# Shaping a nanobody against a VOC domain protein

The target is a VOC domain-containing protein from Pseudomonadota, and the sequence used may be just one domain of it. The site spans three stretches of its chain, E104 to D109, E125 to C134 and I150 to T153, which mix strands, loops and a little helix.

Target sequence: MKNGEQRVPTFNVTRTNHTGITVSNIETSLAFFKDVLGFKATEIFHHKGEMVENLTGVPGAEVKLGFVDMPGHRLELLEYITQDDRKVSDLRNCDPGAFHLALEVDDIDAAVEAVKPSGFVPYSEPQMVPNGNCNVYLRHPDGITIEFQITATQ

Starting nanobody: QVQLVESGGGLVQAGGSLRLSCAVSGRTDDLFGQGWFRQAPGKEREFVAGIRVKSGSTYVADSAKGRFTISRDNAKNSVYLQMDSLKPEDTALYYCAAGFLRKRPSSSRFYLDFYWGQGTQVTVSS

This is the structural model for those sequences.
Amino acid sequence: MKNGEQRVPTFNVTRTNHTGITVSNIETSLAFFKDVLGFKATEIFHHKGEMVENLTGVPGAEVKLGFVDMPGHRLELLEYITQDDRKVSDLRNCDPGAFHLALEVDDIDAAVEAVKPSGFVPYSEPQMVPNGNCNVYLRHPDGITIEFQITATQ
Amino acid sequence: QVQLVESGGGLVQAGGSLRLSCAVSGRTDDLFGQGWFRQAPGKEREFVAGIRVKSGSTYVADSAKGRFTISRDNAKNSVYLQMDSLKPEDTALYYCAAGFLRKRPSSSRFYLDFYWGQGTQVTVSS
Repeated sequence: MKNGEQRVPTFNVTRTNHTGITVSNIETSLAFFKDVLGFKATEIFHHKGEMVENLTGVPGAEVKLGFVDMPGHRLELLEYITQDDRKVSDLRNCDPGAFHLALEVDDIDAAVEAVKPSGFVPYSEPQMVPNGNCNVYLRHPDGITIEFQITATQ
Repeated sequence: QVQLVESGGGLVQAGGSLRLSCAVSGRTDDLFGQGWFRQAPGKEREFVAGIRVKSGSTYVADSAKGRFTISRDNAKNSVYLQMDSLKPEDTALYYCAAGFLRKRPSSSRFYLDFYWGQGTQVTVSS
């Protein structure tokens, strides 16, 4: 391509389907999103066999999975049940590959207190940031990070 | 109808102190936070200090840290900015801001709706 020309992709993304998160225990994680955060959760589905190994790249994989329907997005929670050497992520928020789930809430203080019994630890008190938003990050020992936010308008 | 009225600005010598006040009138039951911004001639409006109503947590910009203190009177919903060790670079129009937690009528989303005062001039002579 000559300078200044933008290549057009050979395919189209037609929608965002879901985000997948591997968790240590699927029952506990579904209950958290359902009972603490108030989202709808599906039943647990169980998959195994060569197709699962090929798809995931995990030898011997047997996977329990379920979905959480949130406003505007679907979350997939997965537990790999045949591996006894699974590692928990220790990525810091500055480390490449780290991500978080950001959820807008109506009461940021209540949201923080509601998730603490499930093991989430806030990095700080909710912060008023220069653009007017109020934000807080919380970390679970399983390596999952959630952000609660109240968004400012103009 | 929410209204913000600032007071306490004026002319002061470098090294001096001023205390800005902001009274909030009208309906305040969903008041989330209050704060101060400033704008010097030819510059963008910048955050100075803020306070959360429910938690009492305070936030002070790096340029003001150690010199300015924000506080509030919970009964009156008044917010104060104590400015000490003033420098000529603190000269600016200071705006009170109040953020209210609102719900959008067409969705379940909540947002912070900010109201602004008219501003009070602070001038620090060298």

Both chains are numbered sequentially, without an antibody numbering scheme. All structures and binding changes here are computed, not measured. Each mutant is built on the current lead and compared with it. The first lead is the starting nanobody, which the model cannot place on the target with confidence.

## 1. What does L112K do in the nanobody's CDR3?

The mutant is predicted to bind worse and is set aside. The swap puts a positive charge in place of a hydrophobic side chain, but with neither version reliably docked, contacts cannot explain the result.

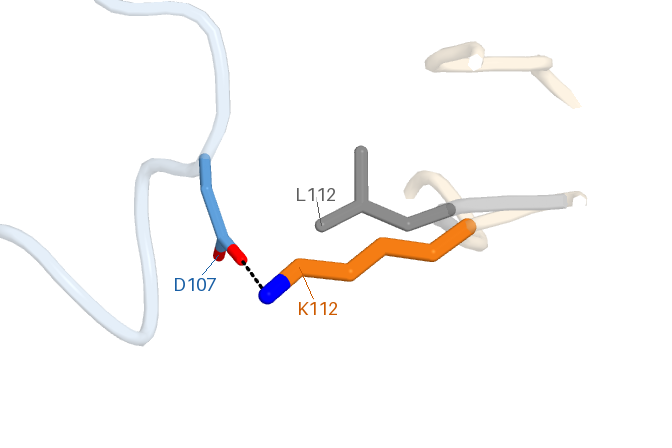
L112K near target D107, with the old binder overlaid on the new pose, the old side chain in gray, the new in orange and target residues in blue. Throughout, dashed lines are the polar contacts of just the one model drawn; a bond that most other predictions lack is treated as absent in the text.

## 2. How does R109V fare in the same loop?

This swap is predicted to be damaging and is dropped. A long, charged side chain becomes short and nonpolar. The pose stays uncertain, so no particular contact can be blamed.

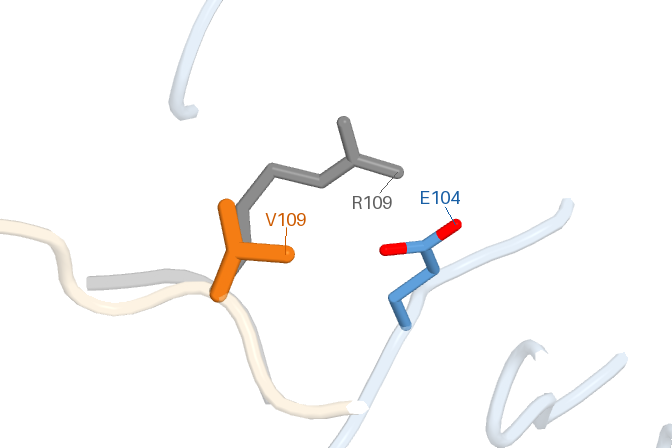
R109V beside target E104.

## 3. What happens with an aromatic ring in CDR3, through L112Y?

It is predicted to bind worse, leaving the starting design in the lead. There is still no dependable pose to interpret, though leucine is favored over both tyrosine and lysine here.

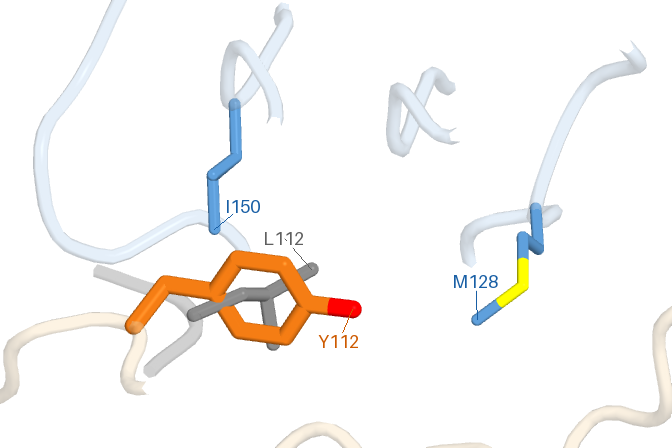
L112Y near target M128 and I150, with the old binder overlaid on the new pose.

## 4. What comes of Y59S in CDR2?

Y59S is predicted to be advantageous, and the mutant becomes the current lead. The nanobody now settles into a defined pose, with S59 hydrogen bonding to the backbone of target M128. Removing the large ring may let CDR2 approach this strand.

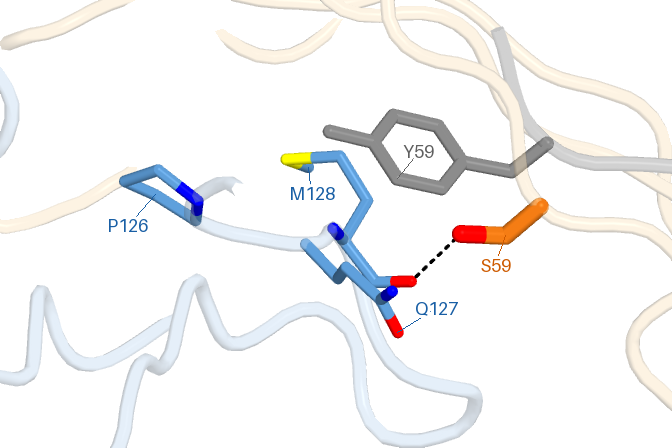
Y59S beside target P126, Q127 and M128.

## 5. Does the added hydroxyl of F114Y matter in CDR3?

The mutant is predicted to bind better, so the swap is kept. Phenylalanine already rests against target G132 and A152. Tyrosine preserves that packing and adds a hydrogen bond to the G132 backbone, which probably explains the gain.

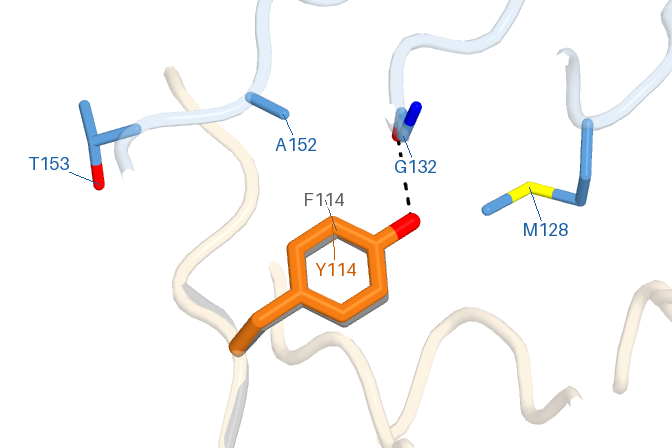
F114Y with target M128, G132, A152 and T153.

## 6. What follows from trimming CDR3 with S108G and F110A?

Together they are predicted to be advantageous, and both join the lead. Position 108 has no lasting target contact either way, and A110 lies against target D106 as the phenylalanine did. What is new is that the nanobody's K103 packs against D106 and forms a salt bridge with it. Smaller side chains may let the loop bring these charges together, though neither swap can be credited alone.

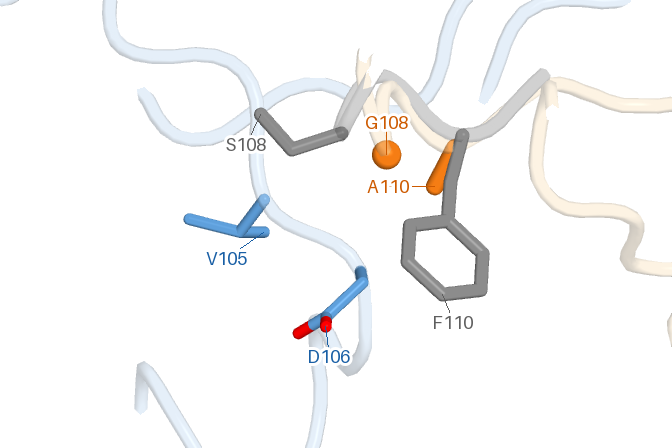
F110A and S108G near target V105 and D106.

## 7. How does a negative charge in CDR3, S106D, play out?

It is predicted to be tolerated, with about the same result, and the lead keeps serine. Neither residue engages the target steadily, so the charge probably has little to attract or repel.

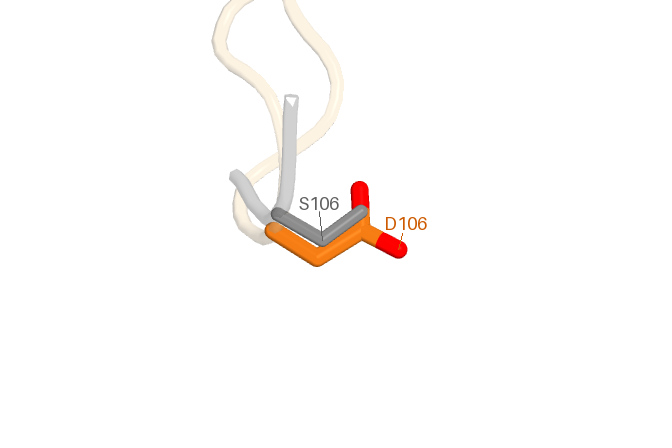
S106D, with no target residue close enough to draw.

## 8. What if CDR2 takes the hydrophobic swap S59L?

Predicted binding is essentially unchanged, and S59 stays. Leucine gives up the hydrogen bond to the target's M128 backbone and leans on P130 instead. The trade suggests that this bond is replaceable, and that the earlier gain owed much to removing tyrosine.

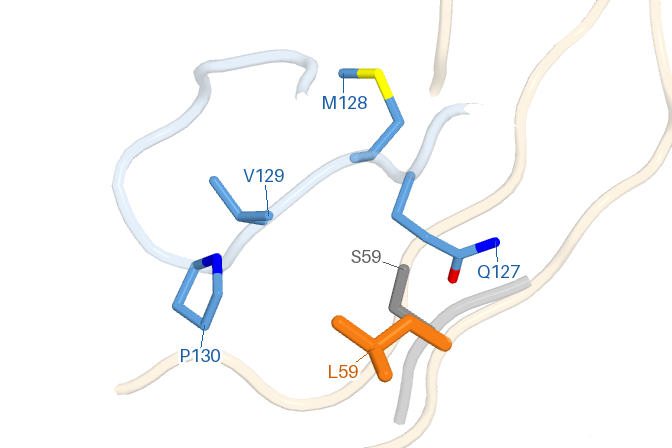
S59L along target Q127, M128, V129 and P130.

## 9. How do I51Y in CDR2 and Y111F in CDR3 work together?

The pair is predicted to be damaging and is discarded. I51 grazes target M128, whereas Y51 makes no consistent target contact. Position 111 stays against target T153, but the nanobody's L112 loses its packing with N133. A bulky residue at 51 might disturb the fit, though this mutant cannot separate the swaps.

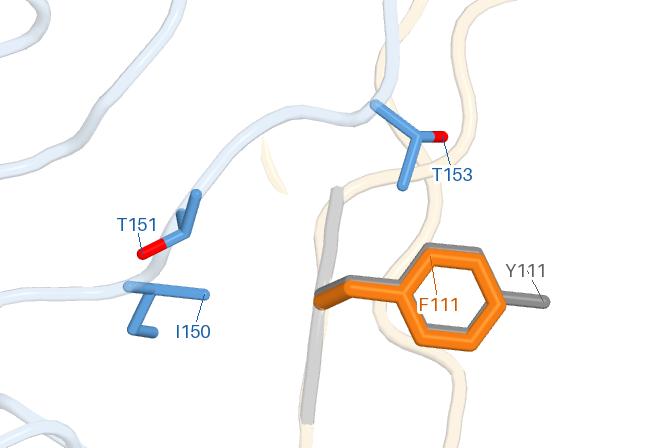
Y111F near target I150, T151 and T153.

## 10. What is the effect of G99A with R104D, both in CDR3?

This mutant is predicted to bind better and takes over as the current lead. A99 gains a faint touch on target M128, while position 104 loses its faint touch on T153. Such small changes do not explain the result. Alanine may steady the loop, or the charge reversal may influence its shape.

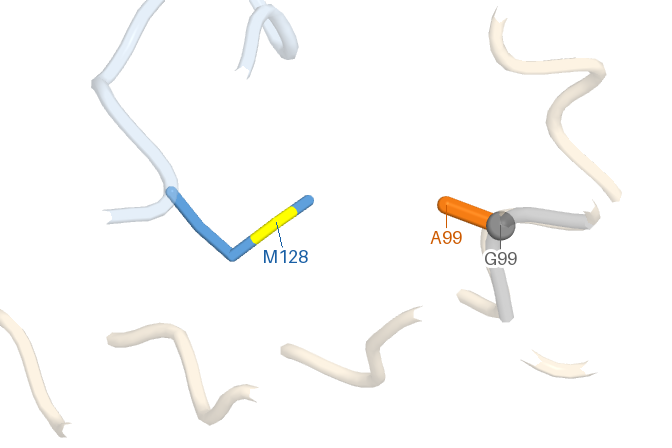
G99A near target M128.

## 11. What do G50A and S57T bring to CDR2?

The two are predicted to be advantageous and are carried forward. Each adds a methyl group. A50 packs against target M128, which glycine did not steadily reach. T57 settles against target E125, where serine only brushed E125, P126 and Q127. Closer packing is a plausible cause, but each swap's share is unknown.

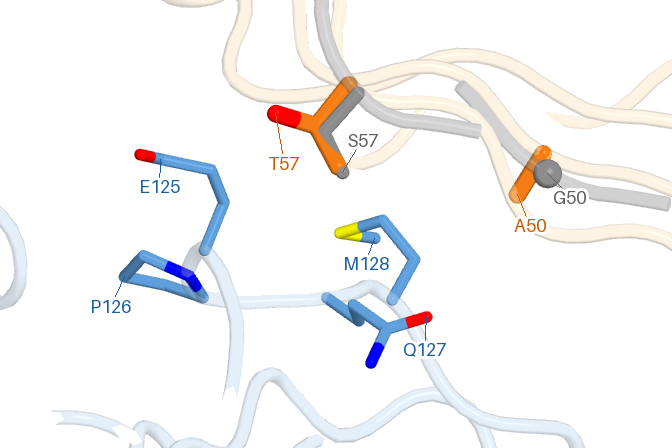
S57T and G50A beside target E125, P126, Q127 and M128.

## 12. Where do the CDR3 swaps L101I and Y111F leave the design?

They are predicted to be tolerated, without a clear gain, and neither is adopted. Position 101 still meets target I150 and position 111 still meets T153, as suits swaps between similar side chains. The nanobody's D113 gains a hydrogen bond to T153, with no evident net benefit.

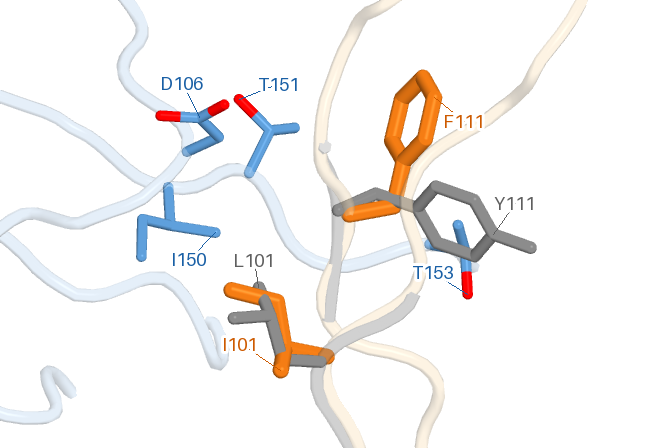
Y111F and L101I with target D106, I150, T151 and T153.

## 13. What happens when G33F in CDR1 accompanies L112S in CDR3?

The mutant is predicted to bind far worse and is rejected. F33 presses against target M128 and C134, while the nanobody's F32 and R52 lose their hold on M128. S112 keeps the backbone hydrogen bonds to target T151 and T153 and adds a bond to the G132 backbone, but loses leucine's packing on N133, I150 and A152. The nanobody's Y114 also reaches target Q154. Crowding around M128 and lost hydrophobic cover could both contribute.

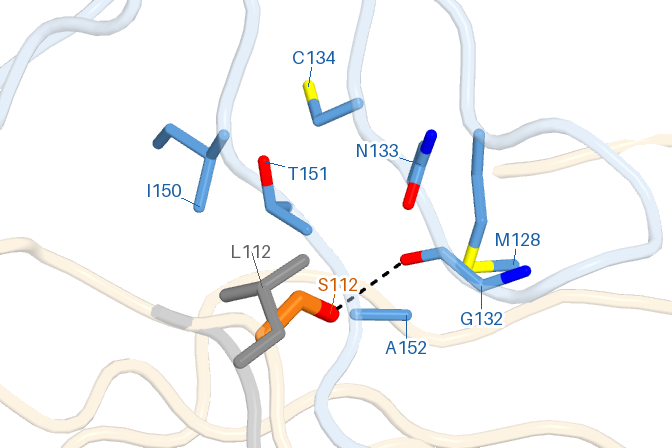
L112S among target M128, G132, N133, C134, I150, T151 and A152.

## 14. What does Y111F do by itself?

It is predicted to be tolerated, leaving the design about level, so tyrosine remains. Either ring lies against target T153, and the hydroxyl appears dispensable. This points to I51Y as the likelier liability in mutant 9, although the lead has changed since then.

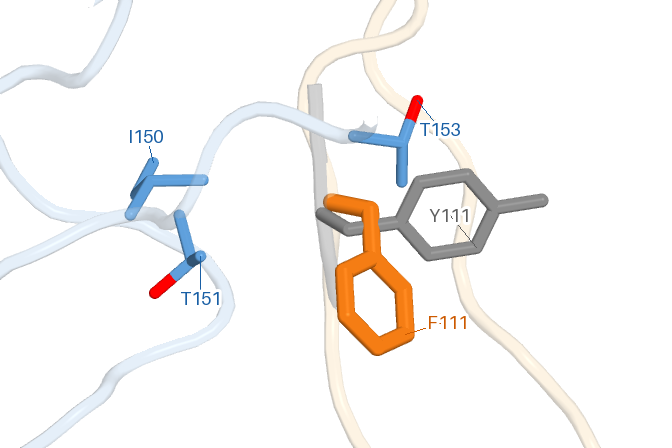
Y111F alone, near target I150, T151 and T153.

## 15. How does the design respond to R52E in CDR2 with Y114K in CDR3?

The combination is predicted to be severely damaging and is not kept. R52 forms a salt bridge with target D109 and packs against M128. Glutamate loses both and sets a negative charge near D109, where repulsion is likely. K114 stays against target A152 but lets go of G132, bonding to the N131 backbone instead, and the nanobody's L112 slips off N133.

New links from the nanobody's K54 to target D107, S59 to Q127 and D113 to T153 evidently do not compensate.

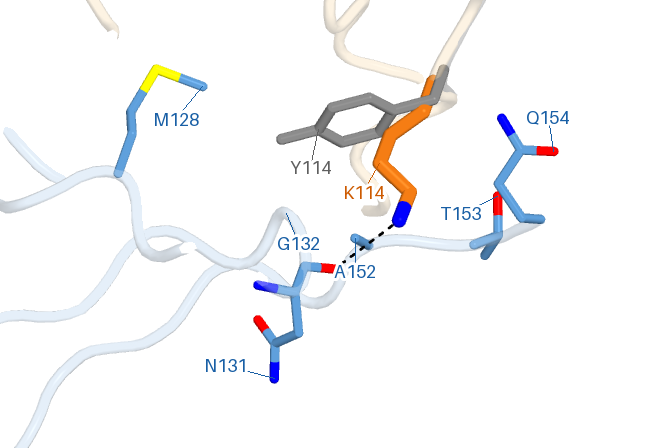
Y114K with target M128, N131, G132, A152, T153 and Q154.

## 16. And if Y114K is paired with L112M?

This mutant is predicted to bind worse, and the lead stands. M112 retains leucine's contacts, extends to target M128 and C134, and adds a backbone hydrogen bond to T153. K114 again trades the ring's grip on G132 for a bond to the N131 backbone. Losing tyrosine is a plausible cost in both Y114K mutants, but methionine's own effect is unresolved. More contacts need not mean a better design.

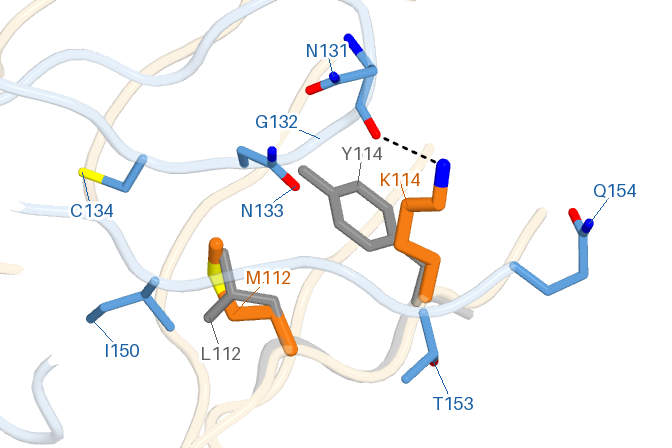
L112M and Y114K among target N131, G132, N133, C134, I150, T153 and Q154.

## 17. What results from G33Y in CDR1 plus Y111D in CDR3?

The pair is predicted to bind much worse and is dropped. Y33 packs against target M128 and C134 and bonds to the M128 backbone. The nanobody's F32, R52 and S59 lose their contacts with M128, while framework residues F37 and F47 move onto it. D111 still touches target T153 but brings a negative charge close to E104.

Both mutants with a ring at 33 displace F32 and R52 from M128, suggesting there is little room. Repulsion at 111 may add to the loss.

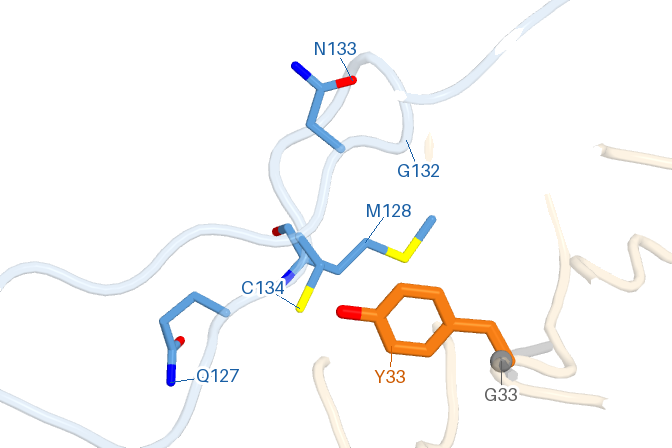
G33Y beside target Q127, M128, G132, N133 and C134.

## What does this target want from a binder?

The best design is mutant 11, which carries G50A, S57T, Y59S, G99A, R104D, S108G, F110A and F114Y. It has a confidently modelled interface and is predicted to bind far better than the start.

Final nanobody: QVQLVESGGGLVQAGGSLRLSCAVSGRTDDLFGQGWFRQAPGKEREFVAAIRVKSGTTSVADSAKGRFTISRDNAKNSVYLQMDSLKPEDTALYYCAAAFLRKDPSSGRAYLDYYWGQGTQVTVSS

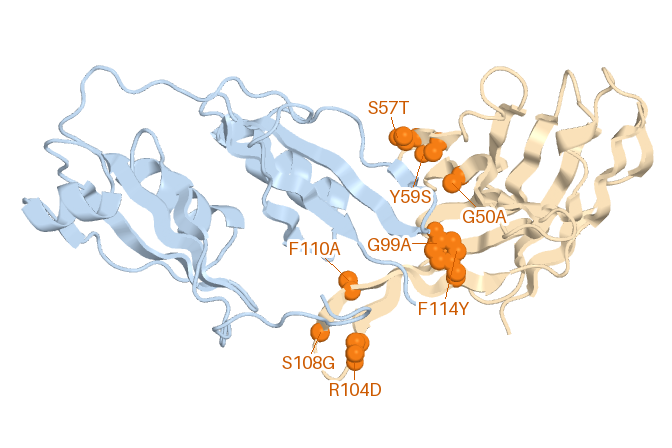
The final complex, with the target in pale blue, the binder in pale orange and side chains that differ from the start as orange spheres.

The predictions favor close, uncrowded packing around target M128. The nanobody's F32 covers it along with I108, C134 and I150, and A50 and R52 also pack against it. Nearby, T57 meets target E125 and F47 meets P130. Position 59 accepts a serine that bonds to the M128 backbone or a leucine that packs on P130.

In CDR3, they favor leucine at 112, covering target N133, I150 and A152 while its backbone pairs with T151 and T153. Tyrosine at 114 supplies both a ring and a hydrogen bond to G132. Position 111 takes tyrosine or phenylalanine against T153, and 101 takes leucine or isoleucine against I150.

The target's acidic residues pair with positive side chains: D109 with the nanobody's R52, D106 with K103 and E104 with R109. The small A110 also rests against D106.

The predictions argue against tyrosine at 59, lysine or tyrosine at 112, and valine at 109. On the less certain evidence of paired swaps, they also disfavor rings at 33 or 51, serine at 112, lysine at 114, and negative charges at 52 or 111, where the target's own acids lie close.